Side-chain changes in a minibinder for a HEAT repeat protein

The target was a HEAT repeat-containing protein from Actinomycetes, or possibly one domain of it. Its site combined a helical surface, bearing both hydrophobic and charged side chains, with neighbouring loops. All structures and effects on binding described here were computed, not measured.

Target sequence: MTGPEFDECDCPENVDASLDRAEPGAGPALLWLVLDESHPAAVVLPRIKRGLRSRDPQTRANALQSLGHFGRLHREIDDESLALLRIALHDRTVLGGYQLRGYADNAAGDIGSFVPRHRLPRWLRRRHAGPWRPRPLRR

Starting binder, 86 residues: MDPRLKAVMERIERNVENGFPETVEAVADAIQDAGLSLDQLKELLAFAKEQAKKVPKSNLKGALWVDGIPHRLDQMILYLEEEEAA

This is the structural model for those sequences.
Amino acid sequence: MTGPEFDECDCPENVDASLDRAEPGAGPALLWLVLDESHPAAVVLPRIKRGLRSRDPQTRANALQSLGHFGRLHREIDDESLALLRIALHDRTVLGGYQLRGYADNAAGDIGSFVPRHRLPRWLRRRHAGPWRPRPLRR
Amino acid sequence: MDPRLKAVMERIERNVENGFPETVEAVADAIQDAGLSLDQLKELLAFAKEQAKKVPKSNLKGALWVDGIPHRLDQMILYLEEEEAA
Repeated sequence: MTGPEFDECDCPENVDASLDRAEPGAGPALLWLVLDESHPAAVVLPRIKRGLRSRDPQTRANALQSLGHFGRLHREIDDESLALLRIALHDRTVLGGYQLRGYADNAAGDIGSFVPRHRLPRWLRRRHAGPWRPRPLRR
Repeated sequence: MDPRLKAVMERIERNVENGFPETVEAVADAIQDAGLSLDQLKELLAFAKEQAKKVPKSNLKGALWVDGIPHRLDQMILYLEEEEAA
């Protein structure tokens, strides 16, 4: 018994259909699309942005997770995504005991760590200390 | 193969085989302490992704662990790439 969220859920057309119909599985499908790593940024990022605009808080949370993964995996971002992220950083909607702005904060951390800083707006650079650095050696 | 790289590969493999007895943090610290080159970290990342395929998605502890190791490797790889940029 194969569920629709497995091998077939990572194609862009299935994500589009799920978003079009506002299905509960749209967020997980979006996560699988970005984590598959076989799709170029031009395929993935528009669908993440659709998820960020969803009226469904679960889909928005998964889109925020996907945006963080996108920054890590592709090392790039666009201005529209940054604008949507900034809005989400103030979103107090509660989902499963957490606020959506917490998901946004995690995404901002990933973007701040992995996307070149010269591409990042000042508001994000002020918020985030920069890329991961190794701990100092001890003697 | 460099013994340091071999040791961390075997450590990842043992965690996958034995149900993840060590935390992501402990393994990531060991990887950092091994002092691997950029090329070695990329090789380790590919190995870790192959090991992750062995973990059923229904294994919640395993799922968190197998995302965490590549995430930490990507951080280390970025750091070394930034240092070697010239």

In the starting model, the binder's helix 4 lay against the target's Arg72, Phe114 and Trp132, while its helix 2 reached the target's Arg135. Each mutant was made from the best design so far and compared with it. Changes always refer to the binder.

1. E82M, in helix 4, was predicted to boost binding and was kept. Binder Glu82 had no consistent partner, whereas methionine settled against target Pro131, and the binder shifted on the target. A flexible nonpolar chain suits a proline ring, although the shift may have mattered as much as the contact.

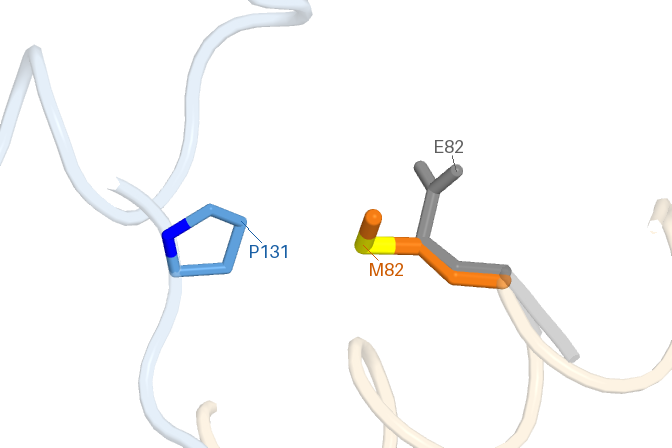
E82M beside target Pro131, with the old side chain gray, the new one orange and target residues blue. Only one of the repeated predictions is pictured each time, with dashes for its possible hydrogen bonds; the discussion ignores those that don't recur across predictions.

2. The helix 4 pair H71F and R72L ranked lower and was dropped. Binder His71 had rested on target Arg72 and Phe114 and hydrogen-bonded to target Asp110, while the binder's own Arg72 only grazed target Trp132. The mutant could not be placed reliably, so its contacts were unknown. Phenylalanine cannot donate that hydrogen bond, which was one possible cause.

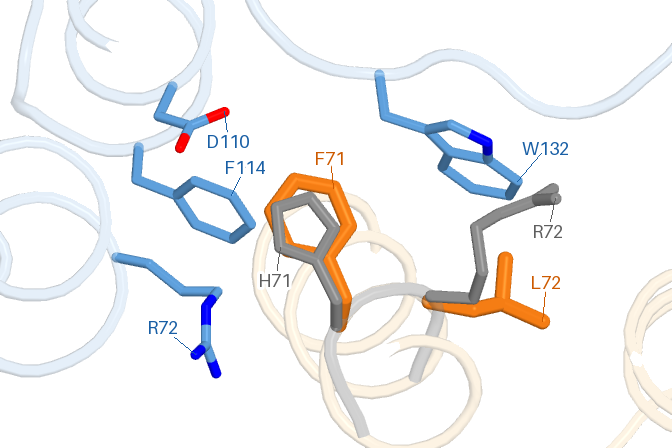
H71F and R72L with target Arg72, Asp110, Phe114 and Trp132.

3. K49E in helix 3 and D74E in helix 4 were together predicted to be very damaging, and neither was retained. Binder Lys49 had formed a salt bridge with target Glu37. Binder Asp74 had done so with target Arg72, while also touching target Phe114. No dependable binding arrangement emerged for the mutant. Putting an acid opposite Glu37 and lengthening the acid at 74 could each have hurt.

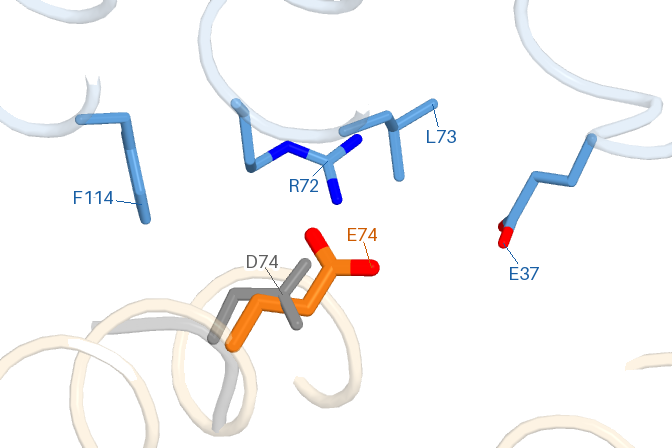
D74E, with the mutant laid onto the earlier design's pose, near target Glu37, Arg72, Leu73 and Phe114.

4. With P70G and H71K in helix 4, the binder ranked higher, and both changes were carried forward. Lysine replaced the histidine's hydrogen bond to target Asp110 with a salt bridge and stayed against target Arg72, though it left target Phe114. Glycine brushed Arg72, where proline had made no lasting contact. Elsewhere, binder Leu60 gained packing on target Pro28, Leu31 and Trp32, while binder Leu78 and Glu81 let go of target Arg75. Charge pairing probably helped, but so might removing a proline from a helix.

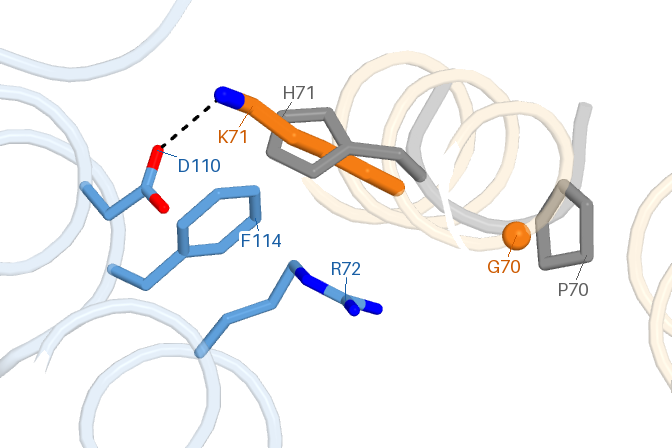
H71K and P70G with target Arg72, Asp110 and Phe114.

5. F20K in a loop and Q75Y in helix 4 made binding more likely, by the model, and both were adopted. Binder position 20 had no steady target contact with either side chain. Tyrosine kept the glutamine's packing on target Phe114 and Trp132 and added hydrogen bonds to target Asp110 and Ser113. A ring tipped with a hydroxyl suits this mix of aromatic and polar neighbours, making it the likelier contributor, though it was not tested alone.

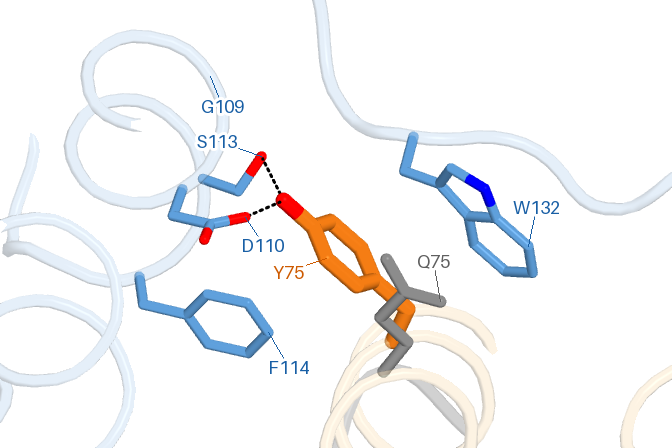
Q75Y among target Gly109, Asp110, Ser113, Phe114 and Trp132.

6. The mutant with L64H and M76V, both in helix 4, ranked far lower and was discarded. Binder Leu64 had lightly touched target Leu31, Leu35 and His69; histidine packed on target Leu31 and Gln65. Valine sat closer against target Trp132 than methionine had. However, the binder lost the Tyr75 hydrogen bond to target Asp110 and the Met82 contact with target Pro131. The new packing may have come at the expense of the fit elsewhere.

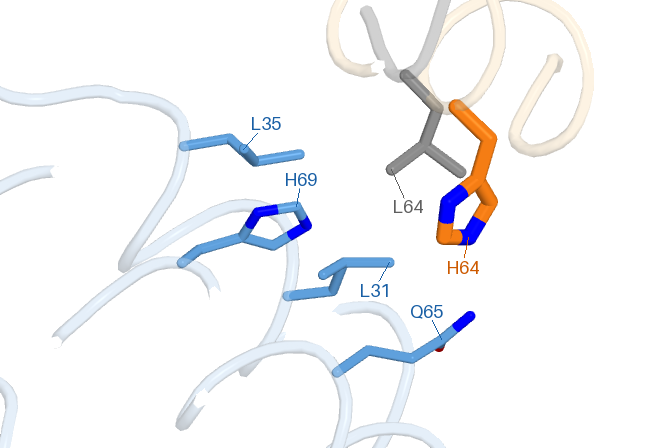
L64H with target Leu31, Leu35, Gln65 and His69.

7. D74F and Y75I, in helix 4, were predicted to diminish binding sharply and were rejected. Phenylalanine still met target Phe114 but gave up the aspartate's salt bridge to target Arg72. Isoleucine packed on target Phe114, Trp132, Arg133 and Pro134, without the tyrosine's hydrogen bonds to target Asp110 and Ser113. Nonpolar contact apparently could not replace these polar interactions.

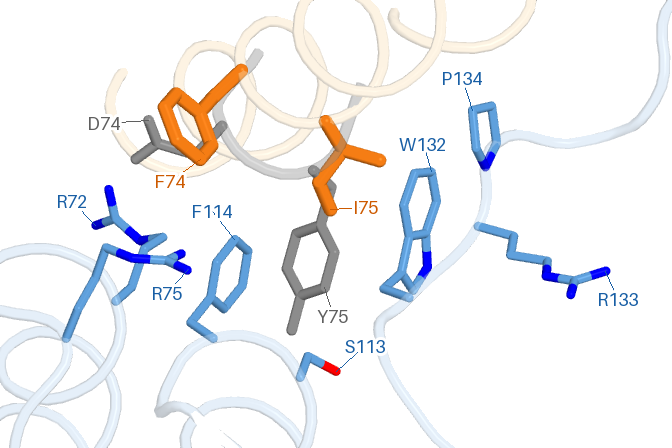
Y75I and D74F with target Arg72, Ser113, Phe114, Trp132, Arg133 and Pro134.

8. Combining L60F and L64Y in helix 4 left the binder much less likely to bind, by the model, so the leucines stayed. Binder Leu60 had nestled against target Pro28, Leu31 and Trp32, but phenylalanine only skimmed Trp32. Tyrosine at 64 reduced an already light contact to a graze of target Leu31. The larger rings made less contact, suggesting a poor match in shape.

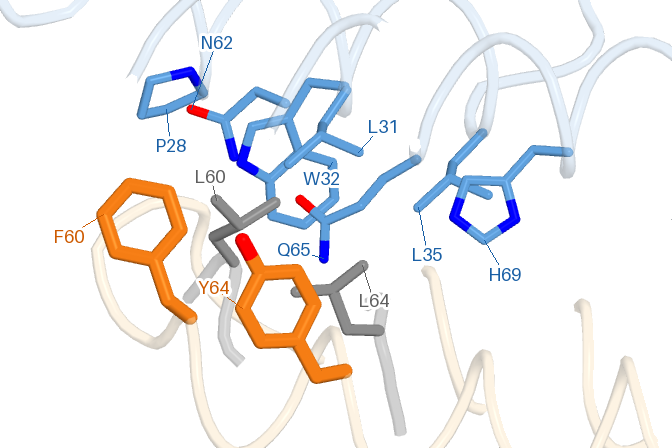
L60F and L64Y with target Pro28, Leu31, Trp32, Leu35 and His69.

9. A large drop in rank followed D74S and Y79L in helix 4, and both were set aside. Serine preserved contact with target Arg72 and Phe114, but not the salt bridge. Binder Tyr79 had covered target Trp132, Arg133 and Pro134, whereas leucine only just reached target Leu137. The binder also moved, and its Tyr75 no longer bonded to target Asp110. Losing either the charge or the ring could have been responsible.

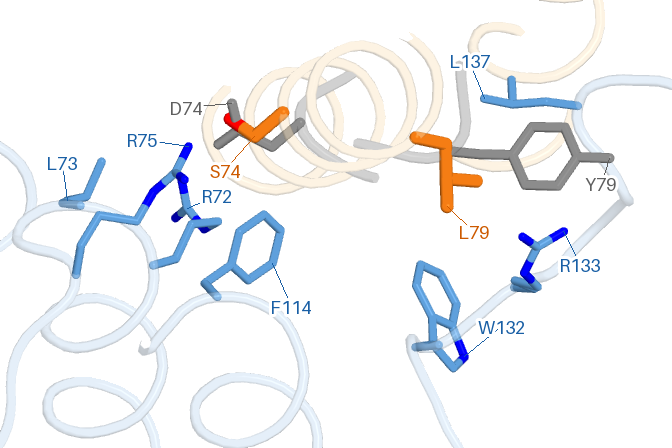
D74S and Y79L with target Arg72, Phe114, Trp132, Arg133 and Leu137.

10. D67W, in helix 4, was predicted to be tolerated, with no clear gain, and was not kept. The aspartate had touched target Leu35, hydrogen-bonded to target His69 and paired with target Arg72. Tryptophan instead lay on target Leu31, Trp32 and Leu35. At this border between polar and hydrophobic surface, the two kinds of contact seemed to be worth about the same.

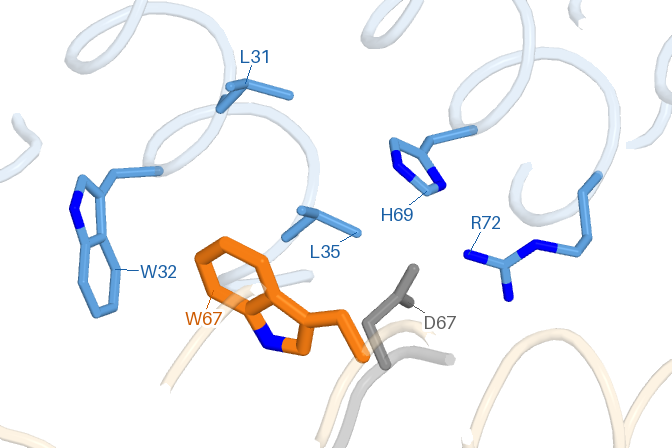
D67W with target Leu31, Trp32, Leu35, His69 and Arg72.

11. A63L and G70A, in helix 4, were predicted to be advantageous, and the mutant became the best design so far. Leucine extended the reach of binder position 63 from target Trp32 to Leu35 as well. Alanine at 70, like glycine, only brushed target Arg72. Binder Met76 also gained packing on target Trp132, while binder Asp67 lost its bond to target His69. Fuller hydrophobic coverage and alanine's greater helix preference were both plausible reasons.

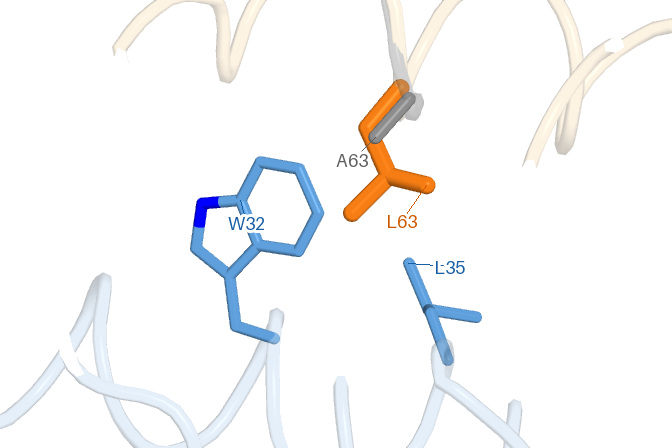
A63L beside target Trp32 and Leu35.

12. D33A in helix 2 and M82H in helix 4 left the ranking about level and were not taken up. Alanine gave up the salt bridge to target Arg135 and merely grazed target Leu137. Histidine lost the methionine's contact with target Pro131. Neither interaction appeared essential in this design, which cautioned against crediting the earlier E82M gain to Pro131 packing alone.

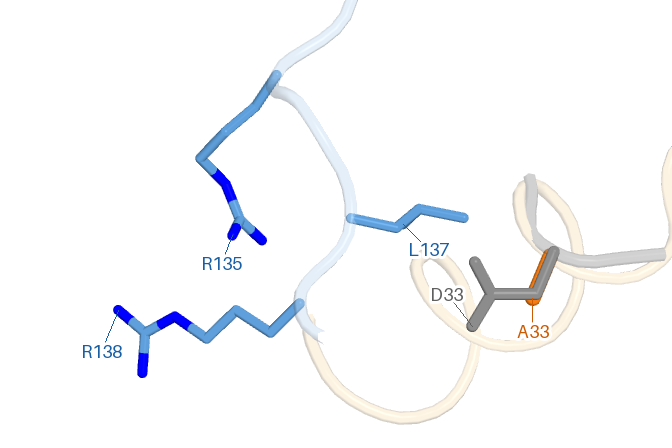
D33A with target Arg135, Leu137 and Arg138.

13. The model rated the helix 4 changes Y79S and M82L as less likely to give binding, and they were dropped. Serine hydrogen-bonded to target Arg133 and still touched Pro134, but lacked the tyrosine's packing on target Trp132. Leucine met target Pro131 as methionine had. The missing ring was the stronger suspect, in keeping with the mutant containing Y79L.

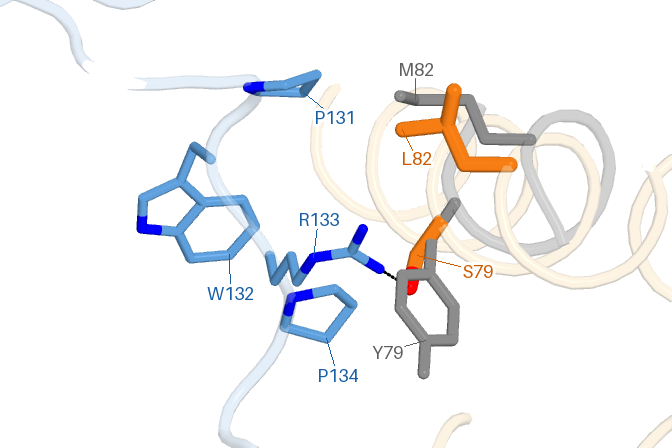
Y79S and M82L with target Pro131, Trp132, Arg133 and Pro134.

14. V55L in a loop, with D74G in helix 4, was predicted to be highly damaging and went no further. Either side chain at binder position 55 made only glancing contact with target Trp32. Glycine lost the aspartate's packing and salt bridge with target Arg72 and scarcely met target Phe114. This again pointed to Asp74, though glycine might also have loosened the helix.

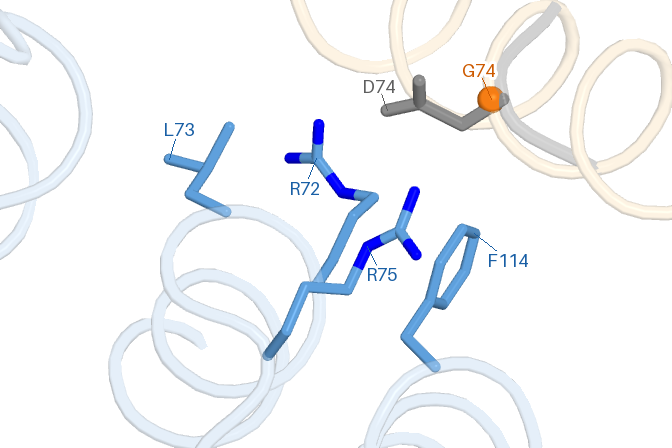
D74G with target Arg72, Leu73, Arg75 and Phe114.

15. D29N, in helix 2, ranked about the same, and the aspartate was retained. It had been tied to target Arg135 by packing, a backbone hydrogen bond and a salt bridge, while asparagine made no persistent contact. The contacts did not explain so little effect, though binder Asp33 remained available to pair with that arginine.

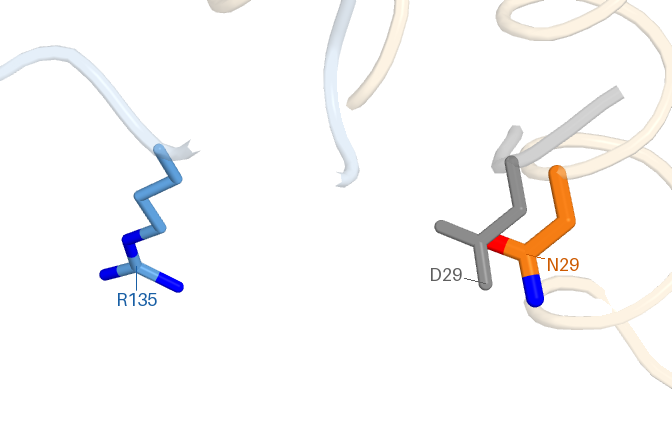
D29N beside target Arg135.

16. Predicted binding was diminished by L60D in helix 4, which was rejected. Leucine had packed on target Pro28 and Trp32, whereas aspartate offered only a hydrogen bond to Trp32. As a lone change, it showed that this position mattered, probably because a short, charged group covers a hydrophobic patch poorly.

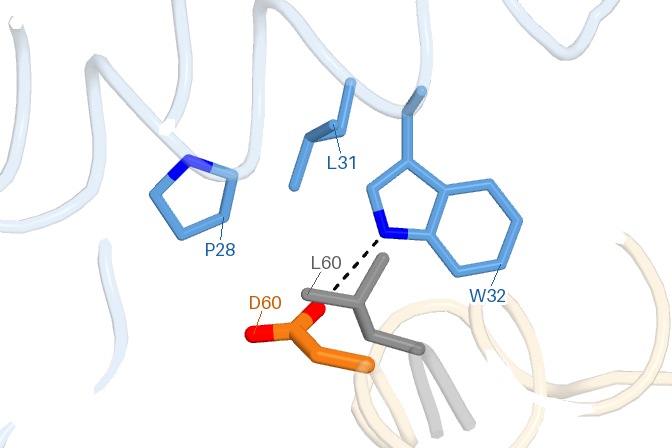
L60D with target Pro28, Leu31 and Trp32.

17. L60A together with L63F, in helix 4, ranked much lower and was not kept. Alanine still touched target Trp32 but no longer reached target Pro28. Phenylalanine met target Trp32 and Leu35, as leucine had. Alanine was probably too small, although the contacts alone hardly accounted for so large a drop.

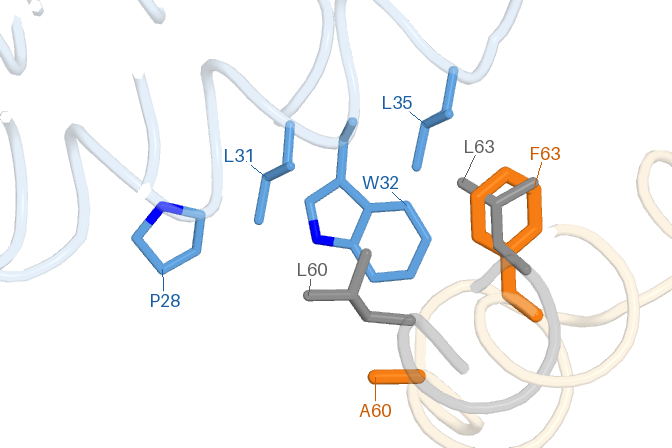
L63F and L60A with target Pro28, Leu31, Trp32 and Leu35.

18. S58N in a loop and M76V in helix 4 were predicted to diminish binding, and both were abandoned. Neither side chain at binder position 58 engaged the target steadily, and valine lost the methionine's packing on target Trp132. Valine had made that contact in the earlier M76V mutant, which also ranked lower, so its weak helix preference might have mattered more than its reach.

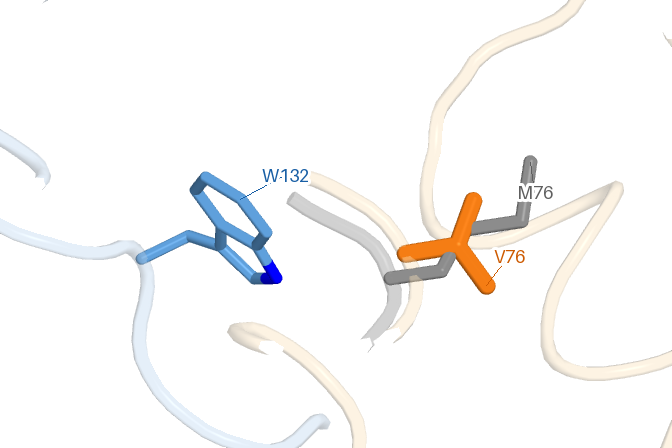
M76V beside target Trp132.

19. L60W and K71V, in helix 4, made binding far less likely, by the model, and were discarded. Tryptophan packed on target Pro28 and Leu31 but gave up the leucine's contact with target Trp32. Valine stayed against target Arg72 without the lysine's salt bridge to target Asp110. Both losses echoed earlier mutants, and their shares could not be separated.

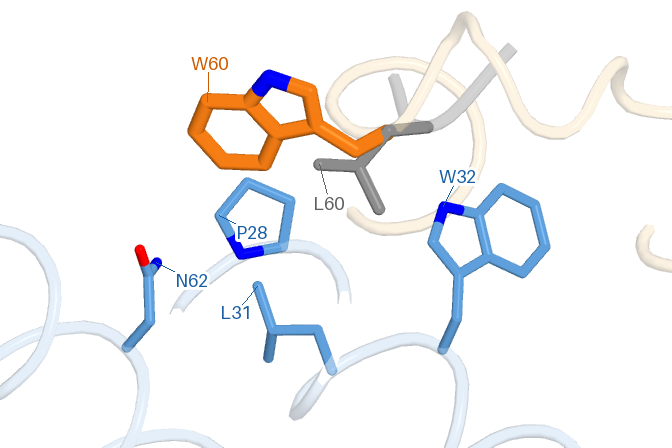
L60W with target Pro28, Leu31, Trp32 and Asn62.

The overall best was mutant 11, which differed from the start by F20K, A63L, P70A, H71K, Q75Y and E82M. It ranked far higher than the starting design, and its interface was predicted with confidence.

Final binder: MDPRLKAVMERIERNVENGKPETVEAVADAIQDAGLSLDQLKELLAFAKEQAKKVPKSNLKGLLWVDGIAKRLDYMILYLEMEEAA

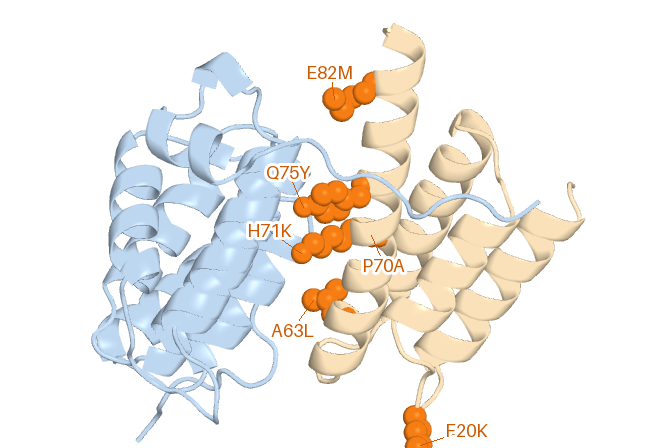
The whole final complex, with the target pale blue, the binder pale orange and side chains that differ from the start as orange spheres.

The predictions favored an interface carried by the binder's helix 4. Against the target's Pro28, Trp32 and Leu35, they favored leucines at binder positions 60 and 63; mutants with a smaller, charged or aromatic residue at 60 all ranked lower. In the middle, they favored binder Lys71 facing target Asp110, Asp74 facing target Arg72, and Tyr75 bonding to Asp110 while packing on target Phe114 and Trp132. Along the target's loop from Pro131 to Pro134, they favored binder Met76, Tyr79 and, less strictly, Met82. Binder position 67 accepted tryptophan, and either acid facing target Arg135 appeared dispensable when the other remained.

The changes to avoid, by these predictions, were replacing binder Leu60 or Asp74, putting nonpolar residues at 71 or 75, valine at 76, histidine or tyrosine at 64, and removing the ring at 79. Apart from the evidence at position 60, these warnings rested on paired changes and were correspondingly less certain.